# Nanobody variants against an ATP synthase delta/epsilon domain

A lone tyrosine stood out among the aliphatic, acidic and phenylalanine side chains of the site examined here. It belonged to the target, a bacterial ATP synthase F1 complex delta/epsilon subunit N-terminal domain-containing protein. The binder was a 119-residue nanobody.

Target sequence: MAVAGKLSLEVITPQGVAVREEVDSVVAPGVEGYLEVLPGHTTFLSALQVGQLSYVKDGQERFFRVGEGVLEVLEDRVLVLVESADPIENSGL

Starting nanobody: EVQLVESGGGLVQPGGSLRLSCAASGFTFSFLPMSWVRQAPGKGLEWVATIFRDPSYSDYVDSVKGRFTISRDNAKKSLYLQMNSLRAEDTAVYYCAKLVSGGGGIAYRGQGTLVTVSS

This is the structural model for those sequences.
């Protein structure tokens, strides 16, 4: 169960779980454009295209390059099933 | 009250350039990812570009990569789209958008600004 005011994010690839975090928000590359999930969102399903997935945890934004897949939101749980998910360095460069 | 006001559209020849602007008010602009979407005559909405809270991160639809640049000025609460090497297929009404999931992925957009690319 997600913590109140938070989302439970899982990003899963054929190689395993890339992300399992309690987060404030998720931004993902939907096939018709980028979408943002916040706590309290209704049930939702979307296809994802290749792009950048991000989430905010404790005021810090983390980024992953993801392949094609799907995103499902159910009761503040965000499940992302994608062909690949690789961290993007969030450096001061 | 959330308001988004687009400007900078117009008639331009192929190969030309335009810079679109979006003035935002009624929300904390710097905390949100922002997008440009467009609607060509008789077509549905197409996502064009997104800029993240960290403005060093952005993404574009393939058809505009290398030609369009999204940017933001958080102090002015403004979103921009620099469009270079314009083509006839870029003709559309362009909207700045605050994206949310559910119900189509867009919570708010402005009235739009028309870009016509024609000889």
């Amino acid at each position: 169960m997600a913590v109140a005011g938070k989302l439970s994010l899982e990003v899963i690839t054929p190689q395993g779980v890339a992300v399992r975090e309690e987060v404030d928000s998720v931004v993902a590359p939907g096939v018709e454009g980028y979408l943002e999930v916040l706590p309290g969102h209704t049930t939702f399903l979307s296809a994802l295209q290749v792009g950048q997935l991000s989430y905010v945890k404790d005021g810090q934004e983390r980024f992953f390059r993801v392949g094609e897949g799907v995103l499902e939101v159910l009761e503040d749980r965000v499940l992302v099933l994608v062909e690949s998910a690789d961290p993007i360095e969030n450096s001061g460069l | 009250e959330v308001q988004l006001v687009e400007s900078g559209g117009g008639l331009v020849q192929p190969g030309g350039s335009l810079r679109l602007s979006c003035a935002a008010s009624g929300f904390t602009f710097s905390f949100l990812p922002m997008s440009w979407v467009r609607q060509a005559p008789g077509k549905g909405l197409e996502w064009v570009a997104t800029i993240f809270r960290d403005p060093s991160y952005s993404d574009y639809v393939d058809s505009v990569k290398g030609r369009f640049t999204i940017s933001r000025d958080n102090a002015k609460k403004s979103l921009y789209l620099q469009m270079n090497s314009l083509r006839a297929e870029d003709t559309a009404v362009y909207y700045c958008a605050k994206l949310v999931s559910g119900g189509g992925g867009i919570a708010y957009r402005g009235q739009g600004t028309l870009v016509t690319v024609s000889s």

All structures and binding effects below were computed, and only experiments could confirm them. Residues were numbered sequentially along each chain, with no antibody scheme. Every mutation was in the nanobody, and each variant was compared with the working design, the best one up to that point.

## 1. Pro33Lys and Tyr57Arg

Pro33Lys in CDR1 and Tyr57Arg in CDR2 added positive charge to the starting design, whose placement on the target was too uncertain to assign contacts. Predicted binding was reduced. The variant could not be placed reliably either, so no contact explained the result.

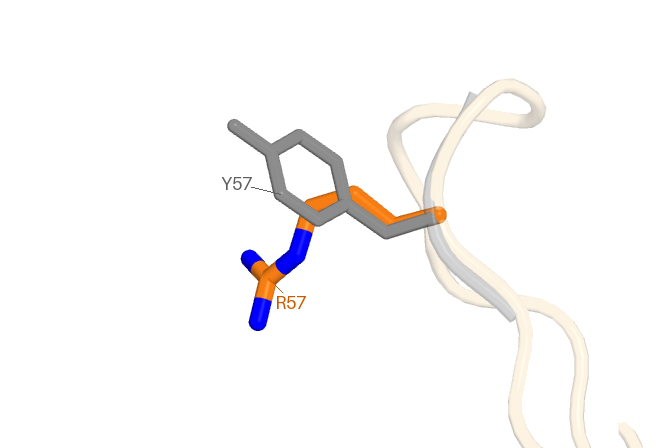
Tyr57Arg is shown with the old binder laid onto the new pose, the old side chain gray and the new one orange, with no target residue (blue in other close-ups) near enough to draw. Each close-up shows one of several predicted models, with close polar atoms joined by dashes; the discussion ignores those that don't recur across predictions.

## 2. Asp59Glu and Leu99Tyr

Asp59Glu lengthened an acidic side chain in CDR2, and Leu99Tyr put an aromatic ring in CDR3. Neither original residue had a known partner. The pair was computed to be unfavorable. No dependable pose emerged to suggest why.

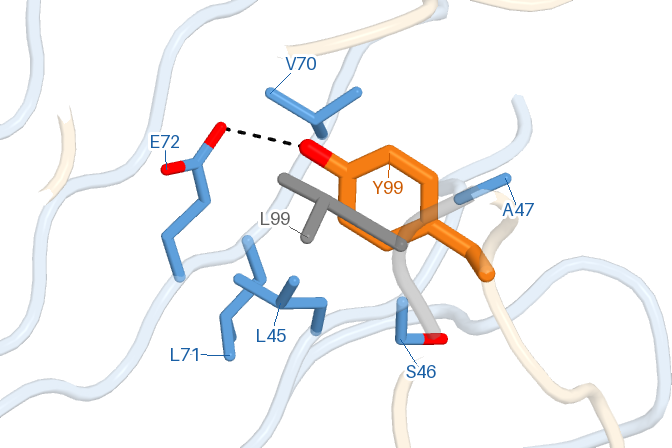
Leu99Tyr is shown near target Leu45, Ala47, Val70 and Glu72, with the old binder laid onto the new pose.

## 3. Thr50Trp, Phe52Tyr and Arg53Asn

These CDR2 mutations added bulk at position 50, added a hydroxyl at 52 and removed a charge at 53, all where contacts were still undefined. Predicted affinity was lower. The binding mode remained unresolved, and the starting sequence stayed the working design.

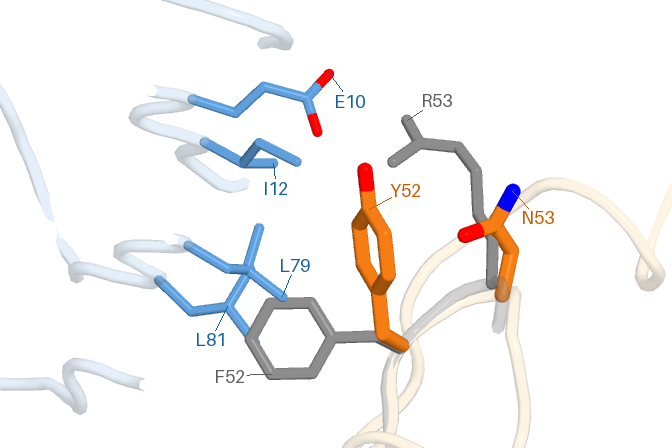
Phe52Tyr and Arg53Asn are shown near target Glu10, Ile12, Leu79 and Leu81, with the old binder laid onto the new pose.

## 4. Pro33Ala, Asp54Asn and Ser101Ile

Pro33Ala removed a ring from CDR1, Asp54Asn neutralized a charge in CDR2, and Ser101Ile made CDR3 more hydrophobic. None of the old residues had assignable contacts. Predicted binding was greatly improved, and this variant became the working design.

The complex now had a well-defined pose. Ile101 lay against target Val37 and Phe44, while its backbone hydrogen-bonded to the backbone of target Glu36 and Leu38, as neighboring strands do. Ala33 rested on target Val27 and made a backbone hydrogen bond to target Glu36, and Asn54 made one to target Glu61. Isoleucine plausibly anchored CDR3 on a nonpolar patch, and alanine supplied the backbone NH that proline lacks, but no mutation could be credited alone.

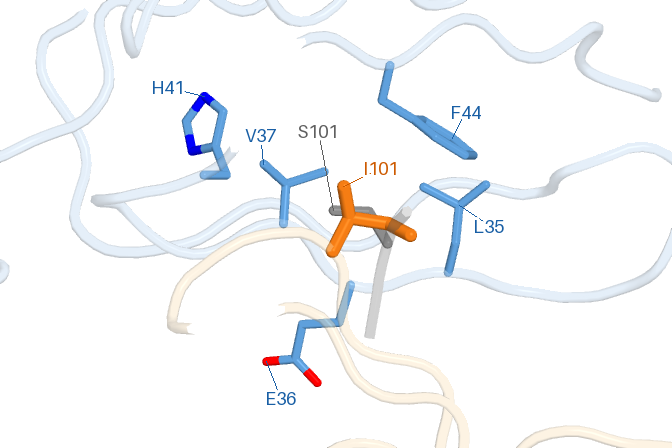
Ser101Ile is shown with target Leu35, Glu36, Val37, His41 and Phe44.

## 5. Leu32His and Ile106Pro

Leu32His replaced a CDR1 residue that only grazed target Glu36, and Ile106Pro replaced a CDR3 residue with no lasting target contact. Predicted affinity was higher, and both mutations were carried forward.

His32 lay against target Glu36 and hydrogen-bonded to it, while Pro106 found no steady partner. Ala33 lost its backbone bond to that glutamate, and binder Leu99 lost contact with target Leu35. A hydrogen-bond donor probably suited the acidic neighbor better than leucine did, although proline may also have helped by shaping CDR3.

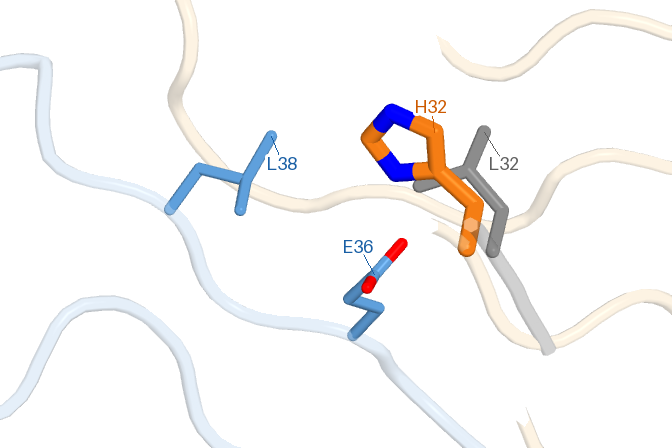
Leu32His is shown with target Glu36 and Leu38.

## 6. Thr50Met, Asp59Leu and Gly102Tyr

In CDR2, Thr50 and Asp59 both touched the site's tyrosine, target Tyr34, and Asp59 hydrogen-bonded to it. Gly102 in CDR3 skimmed target Leu38, Pro39, Gly40 and Thr42. Replacing them with methionine, leucine and tyrosine was computed to be strongly unfavorable.

The variant no longer settled into a reliable pose. Leucine could not supply the aspartate's hydrogen bond, and the larger side chains may have crowded the interface, but these effects could not be separated.

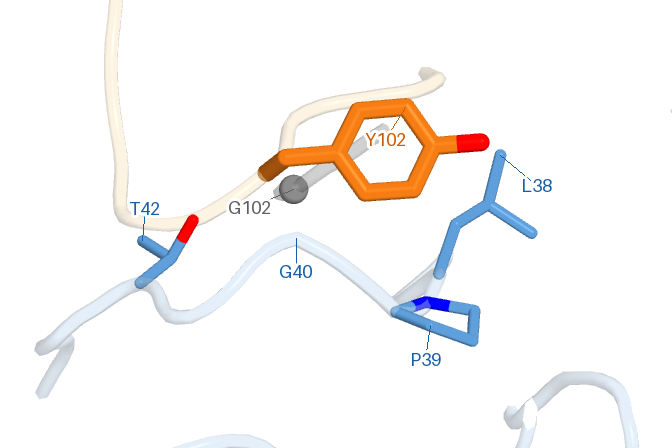
Gly102Tyr is shown with target Leu38, Pro39, Gly40 and Thr42, with the variant laid onto the earlier design's pose.

## 7. Ser58Thr and Gly103Ile

Both mutations enlarged residues that hydrogen-bonded through their backbones, Ser58 in CDR2 to target Gln52 and Gly103 in CDR3 to the backbone of target Pro39. Predicted binding was essentially unchanged, and the working design was retained.

Both bonds persisted, and Ile103 also leaned on target Pro39 and Gly40. Extra contact with this loop apparently offered little.

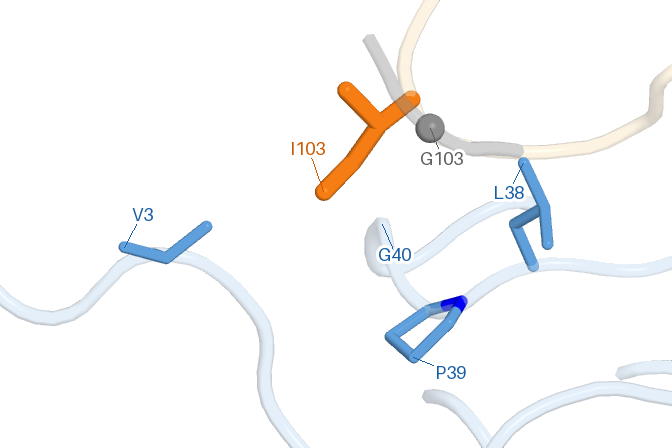
Gly103Ile is shown with target Val3, Leu38, Pro39 and Gly40.

## 8. Ser58Thr and Gly103Ser

Ser58Thr was next paired with Gly103Ser, at the same positions bonded to target Gln52 and Pro39. Predicted affinity stayed about level, and neither mutation was adopted.

The backbone bonds again survived. Position 103 seemed to accept either a polar or a nonpolar side chain, probably because its main chain made the interaction that mattered.

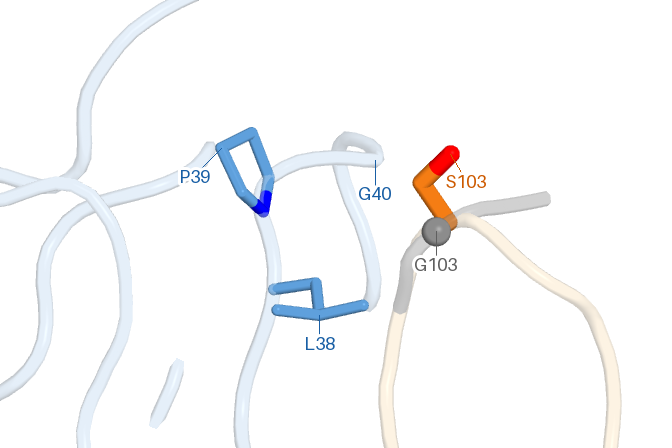
Gly103Ser is shown with target Leu38, Pro39 and Gly40.

## 9. Tyr57Val, Asp59Pro and Ile101Thr

Tyr57Val removed a ring that rested on target Phe63, and Asp59Pro removed a hydrogen-bond partner of target Tyr34. Ile101Thr altered the residue nestled among target Leu35, Val37, Thr42 and Phe44. Predicted binding was sharply reduced.

No trustworthy pose remained. Lost aromatic contact, a proline constraint in CDR2 and a hydroxyl on a largely nonpolar patch were all plausible causes.

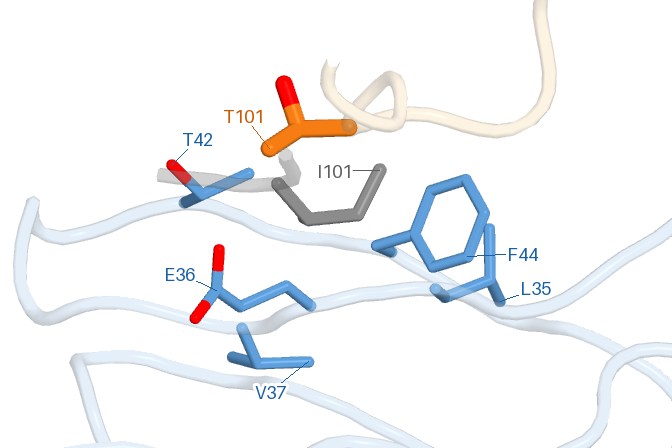
Ile101Thr is shown with target Leu35, Val37, Thr42 and Phe44, with the variant laid onto the earlier design's pose.

## 10. Ala33Ile, Phe52Leu and Ser58Asn

Ala33Ile enlarged the residue facing target Val27, and Ser58Asn changed the one bonded to target Gln52. Phe52Leu removed a CDR2 ring that spanned target Val27, Tyr34, Gln52, Ser54 and Phe63. Predicted affinity was far lower.

The pose became too uncertain to read new contacts. Leucine probably could not cover the surface reached by the broad, flat phenylalanine, though the other mutations may have contributed.

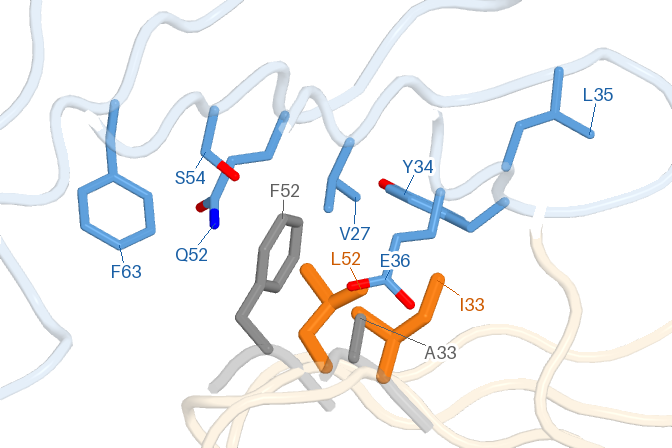
Phe52Leu and Ala33Ile are shown with target Val27, Tyr34, Gln52, Ser54 and Phe63.

## 11. Arg53His and Ser56Ile

In CDR2, Arg53His shortened a side chain lying along target Val56 and Glu61, and Ser56Ile enlarged one that brushed target Leu93. The combination was computed to be highly unfavorable.

His53 touched and hydrogen-bonded to target Glu61 but no longer reached the valine, and Ile56 had no persistent partner. Leaving a hydrophobic side chain unpaired may have been costly, but the contacts did not clearly explain so large a drop.

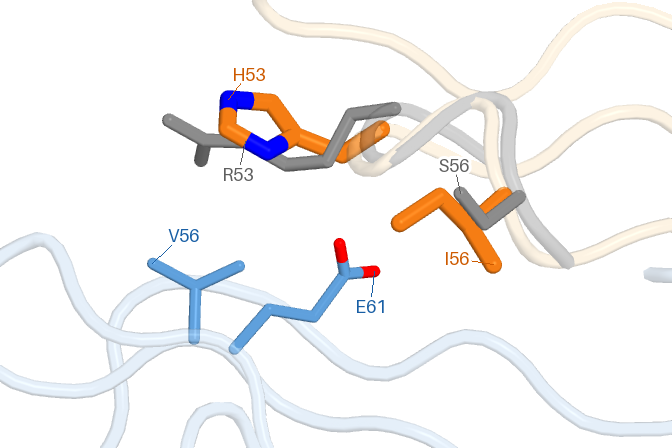
Arg53His and Ser56Ile are shown with target Val56 and Glu61.

## 12. Ala33Tyr and Ile101Val

Ala33Tyr placed a large ring where a methyl group had met target Val27. Ile101Val trimmed the side chain touching target Leu35, Val37, Thr42 and Phe44. Predicted binding was reduced.

Tyr33 spread across target Val27, Tyr34, Leu35 and Glu36 and hydrogen-bonded to the backbone of target Tyr34. Val101 kept its backbone bonds but lost target Leu35 and Thr42, while binder Leu99 regained that leucine. The added contacts brought no net benefit, perhaps because valine filled its patch less well or the new ring strained the fit.

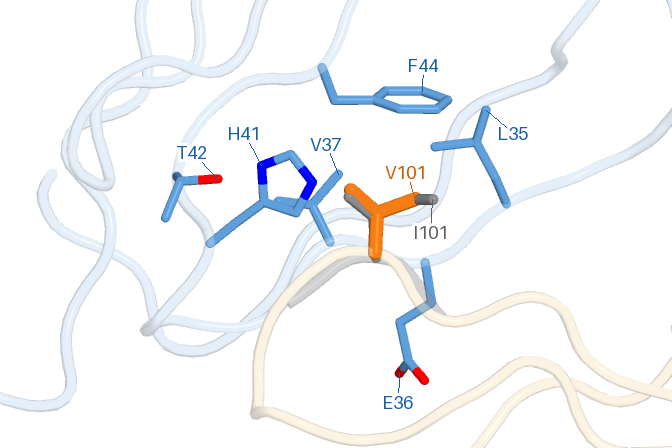
Ile101Val is shown with target Leu35, Val37, Thr42 and Phe44.

## 13. Arg53Pro and Asn54Asp

Arg53Pro removed the long side chain beside target Val56 and Glu61. Asn54Asp charged a residue that touched target Phe63 and bonded through its backbone to target Glu61. The pair was computed to be roughly neutral, and the working design stood.

Pro53 contacted only the glutamate, and Asp54 kept the asparagine's interactions. This suggested that neither a positive charge here nor contact with target Val56 was essential.

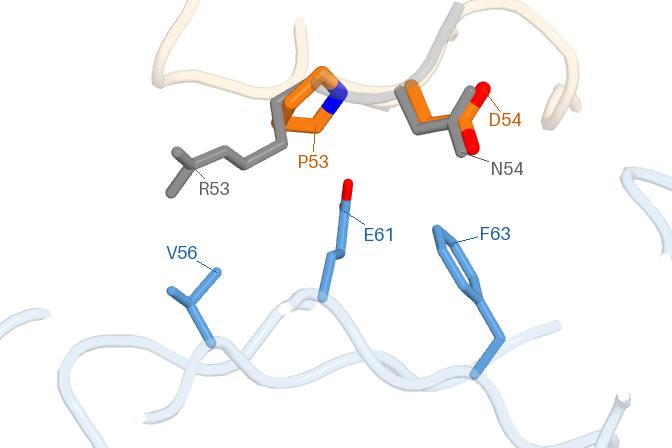
Asn54Asp and Arg53Pro are shown with target Val56, Glu61 and Phe63.

## 14. Ser58Thr and Pro106Lys

Ser58Thr, at the backbone bond to target Gln52, was combined with Pro106Lys, at a CDR3 position lacking a stable target contact. Predicted binding was improved, and this variant became the working design.

Thr58 kept the bond, Lys106 had no regular partner, and binder Leu99 returned to target Leu35. Since Ser58Thr had accompanied no gain in variants 7 and 8, lysine was the likelier contributor. It may have acted through loop shape or distant attraction to the acidic target, as its direct contacts offered no explanation.

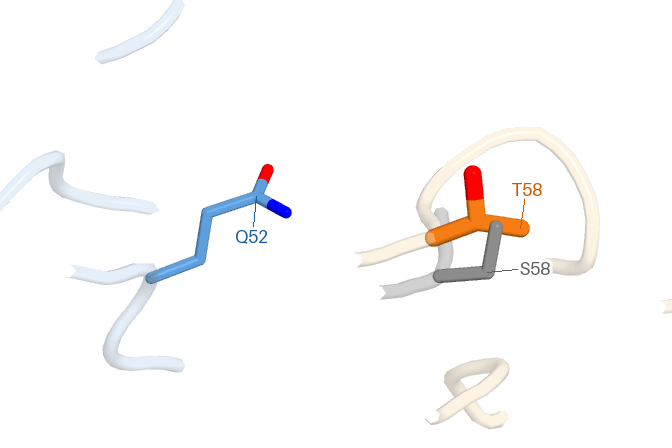
Ser58Thr is shown with target Gln52.

## 15. Asn54Phe and Thr58Arg

These mutations put bulky side chains on CDR2 residues whose backbones bonded to target Glu61 and Gln52, with Asn54 also touching target Phe63. Predicted affinity was much lower.

Phe54 and Arg58 preserved all of those interactions, so the contacts did not account for the loss. One or both positions may have had little tolerance for bulk.

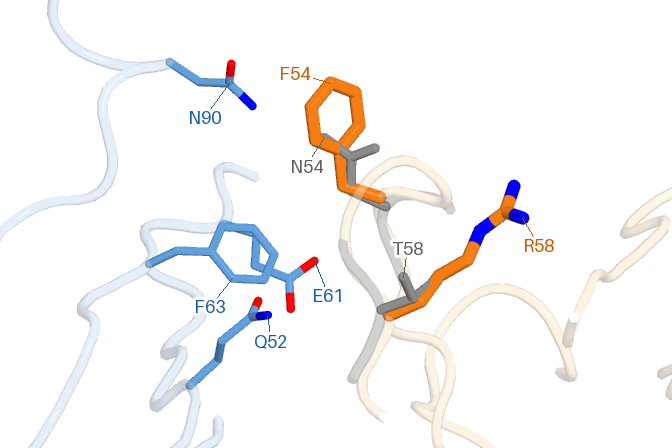
Asn54Phe and Thr58Arg are shown with target Gln52, Glu61, Phe63 and Asn90.

## 16. Ser56Lys, Asp59Asn and Gly103Ala

Ser56Lys changed a residue in glancing contact with target Leu93, Asp59Asn neutralized a partner of target Tyr34, and Gly103Ala added a methyl at the bond to target Pro39. Together they were computed to be strongly unfavorable.

Asn59 still lay against target Tyr34 and hydrogen-bonded to it and to target Gln52. Ala103 kept its backbone bond and reached target Leu38, while Lys56 held no steady contact. The contacts gave little explanation, but position 103 had tolerated larger residues, so losing the charge at 59 or the serine at 56 seemed the likelier cause.

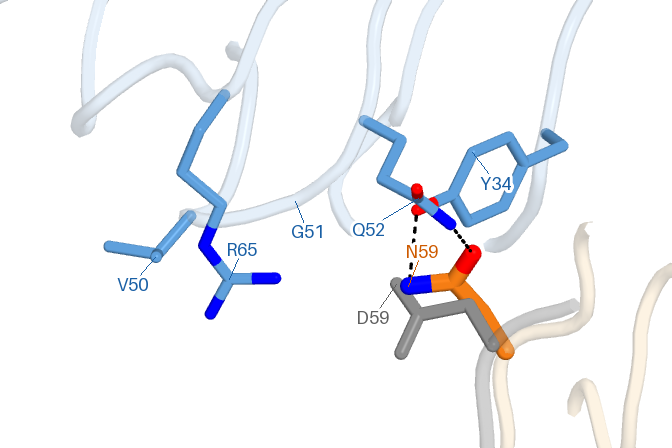
Asp59Asn is shown with target Tyr34, Val50, Gly51, Gln52 and Arg65.

## 17. Tyr57His and Asp59Leu

Tyr57His shortened a side chain that by now lay against target Phe63, Ile88 and Asn90, hydrogen-bonding to that asparagine and to the backbone of target Glu89 and Asn90. Asp59Leu removed the carboxylate bonded to target Tyr34. Predicted binding was greatly reduced, and the working design was kept.

The variant could not be positioned with confidence. Histidine probably lacked the tyrosine's reach, and leucine's side chain could not hydrogen-bond, so either mutation may have loosened CDR2.

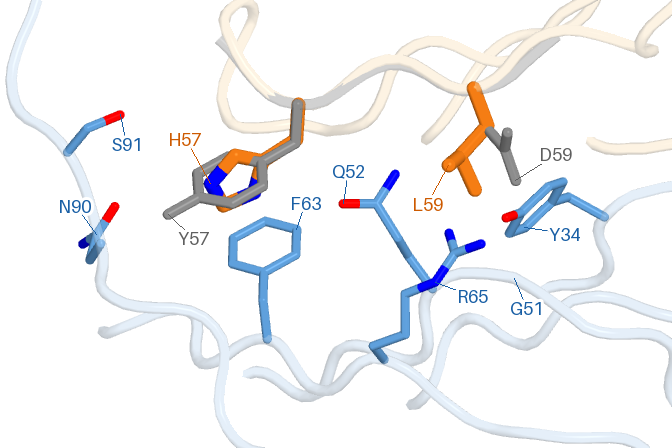
Tyr57His and Asp59Leu are shown with target Tyr34, Gln52, Phe63, Arg65 and Asn90, with the variant laid onto the earlier design's pose.

## The final design and what the predictions favored

Variant 14 was the best overall, with far higher predicted affinity than the start and a confidently modelled interface. It carried Leu32His, Pro33Ala, Asp54Asn, Ser58Thr, Ser101Ile and Ile106Lys.

Final nanobody: EVQLVESGGGLVQPGGSLRLSCAASGFTFSFHAMSWVRQAPGKGLEWVATIFRNPSYTDYVDSVKGRFTISRDNAKKSLYLQMNSLRAEDTAVYYCAKLVIGGGGKAYRGQGTLVTVSS

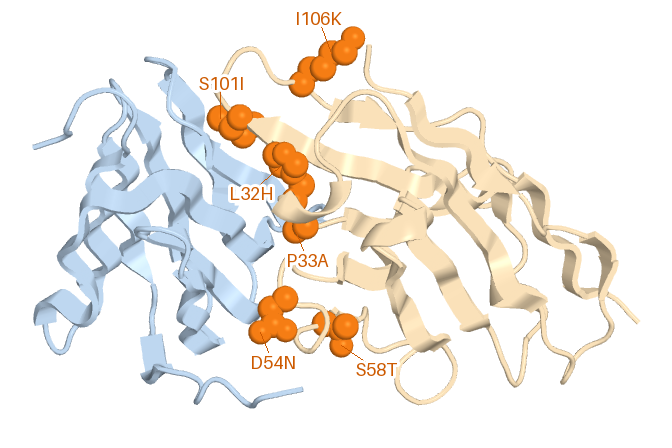
The final complex is shown with the target pale blue, the binder pale orange and the side chains that differ from the start as orange spheres.

Because mutations came in groups, preferences at single positions remained inferences. The predictions favored a CDR3 that paired backbone to backbone with target Glu36, Leu38 and Pro39 through binder positions 99, 101 and 103, with isoleucine at 101 covering target Val37 and Phe44. In CDR1, they favored a hydrogen-bonding histidine at 32 beside target Glu36 and a small residue at 33 against target Val27.

Target Tyr34 was enclosed by binder Thr50, Phe52, Asp59 and the framework residue Trp47. The predictions favored keeping the broad ring at 52, the aspartate at 59 and a tyrosine at 57 that reached from target Phe63 to the target's C-terminal loop. Compact polar residues suited binder positions 54, 56 and 58, whereas 103 was permissive and 53 accepted proline in one pairing.

The changes to avoid, as modelled, were replacing Asp59, shrinking the side chains at 52, 57 or 101, and adding much bulk at 33, 54, 56 or 58. Every variant containing such a change had lower predicted affinity than its working design, even when it made new contacts.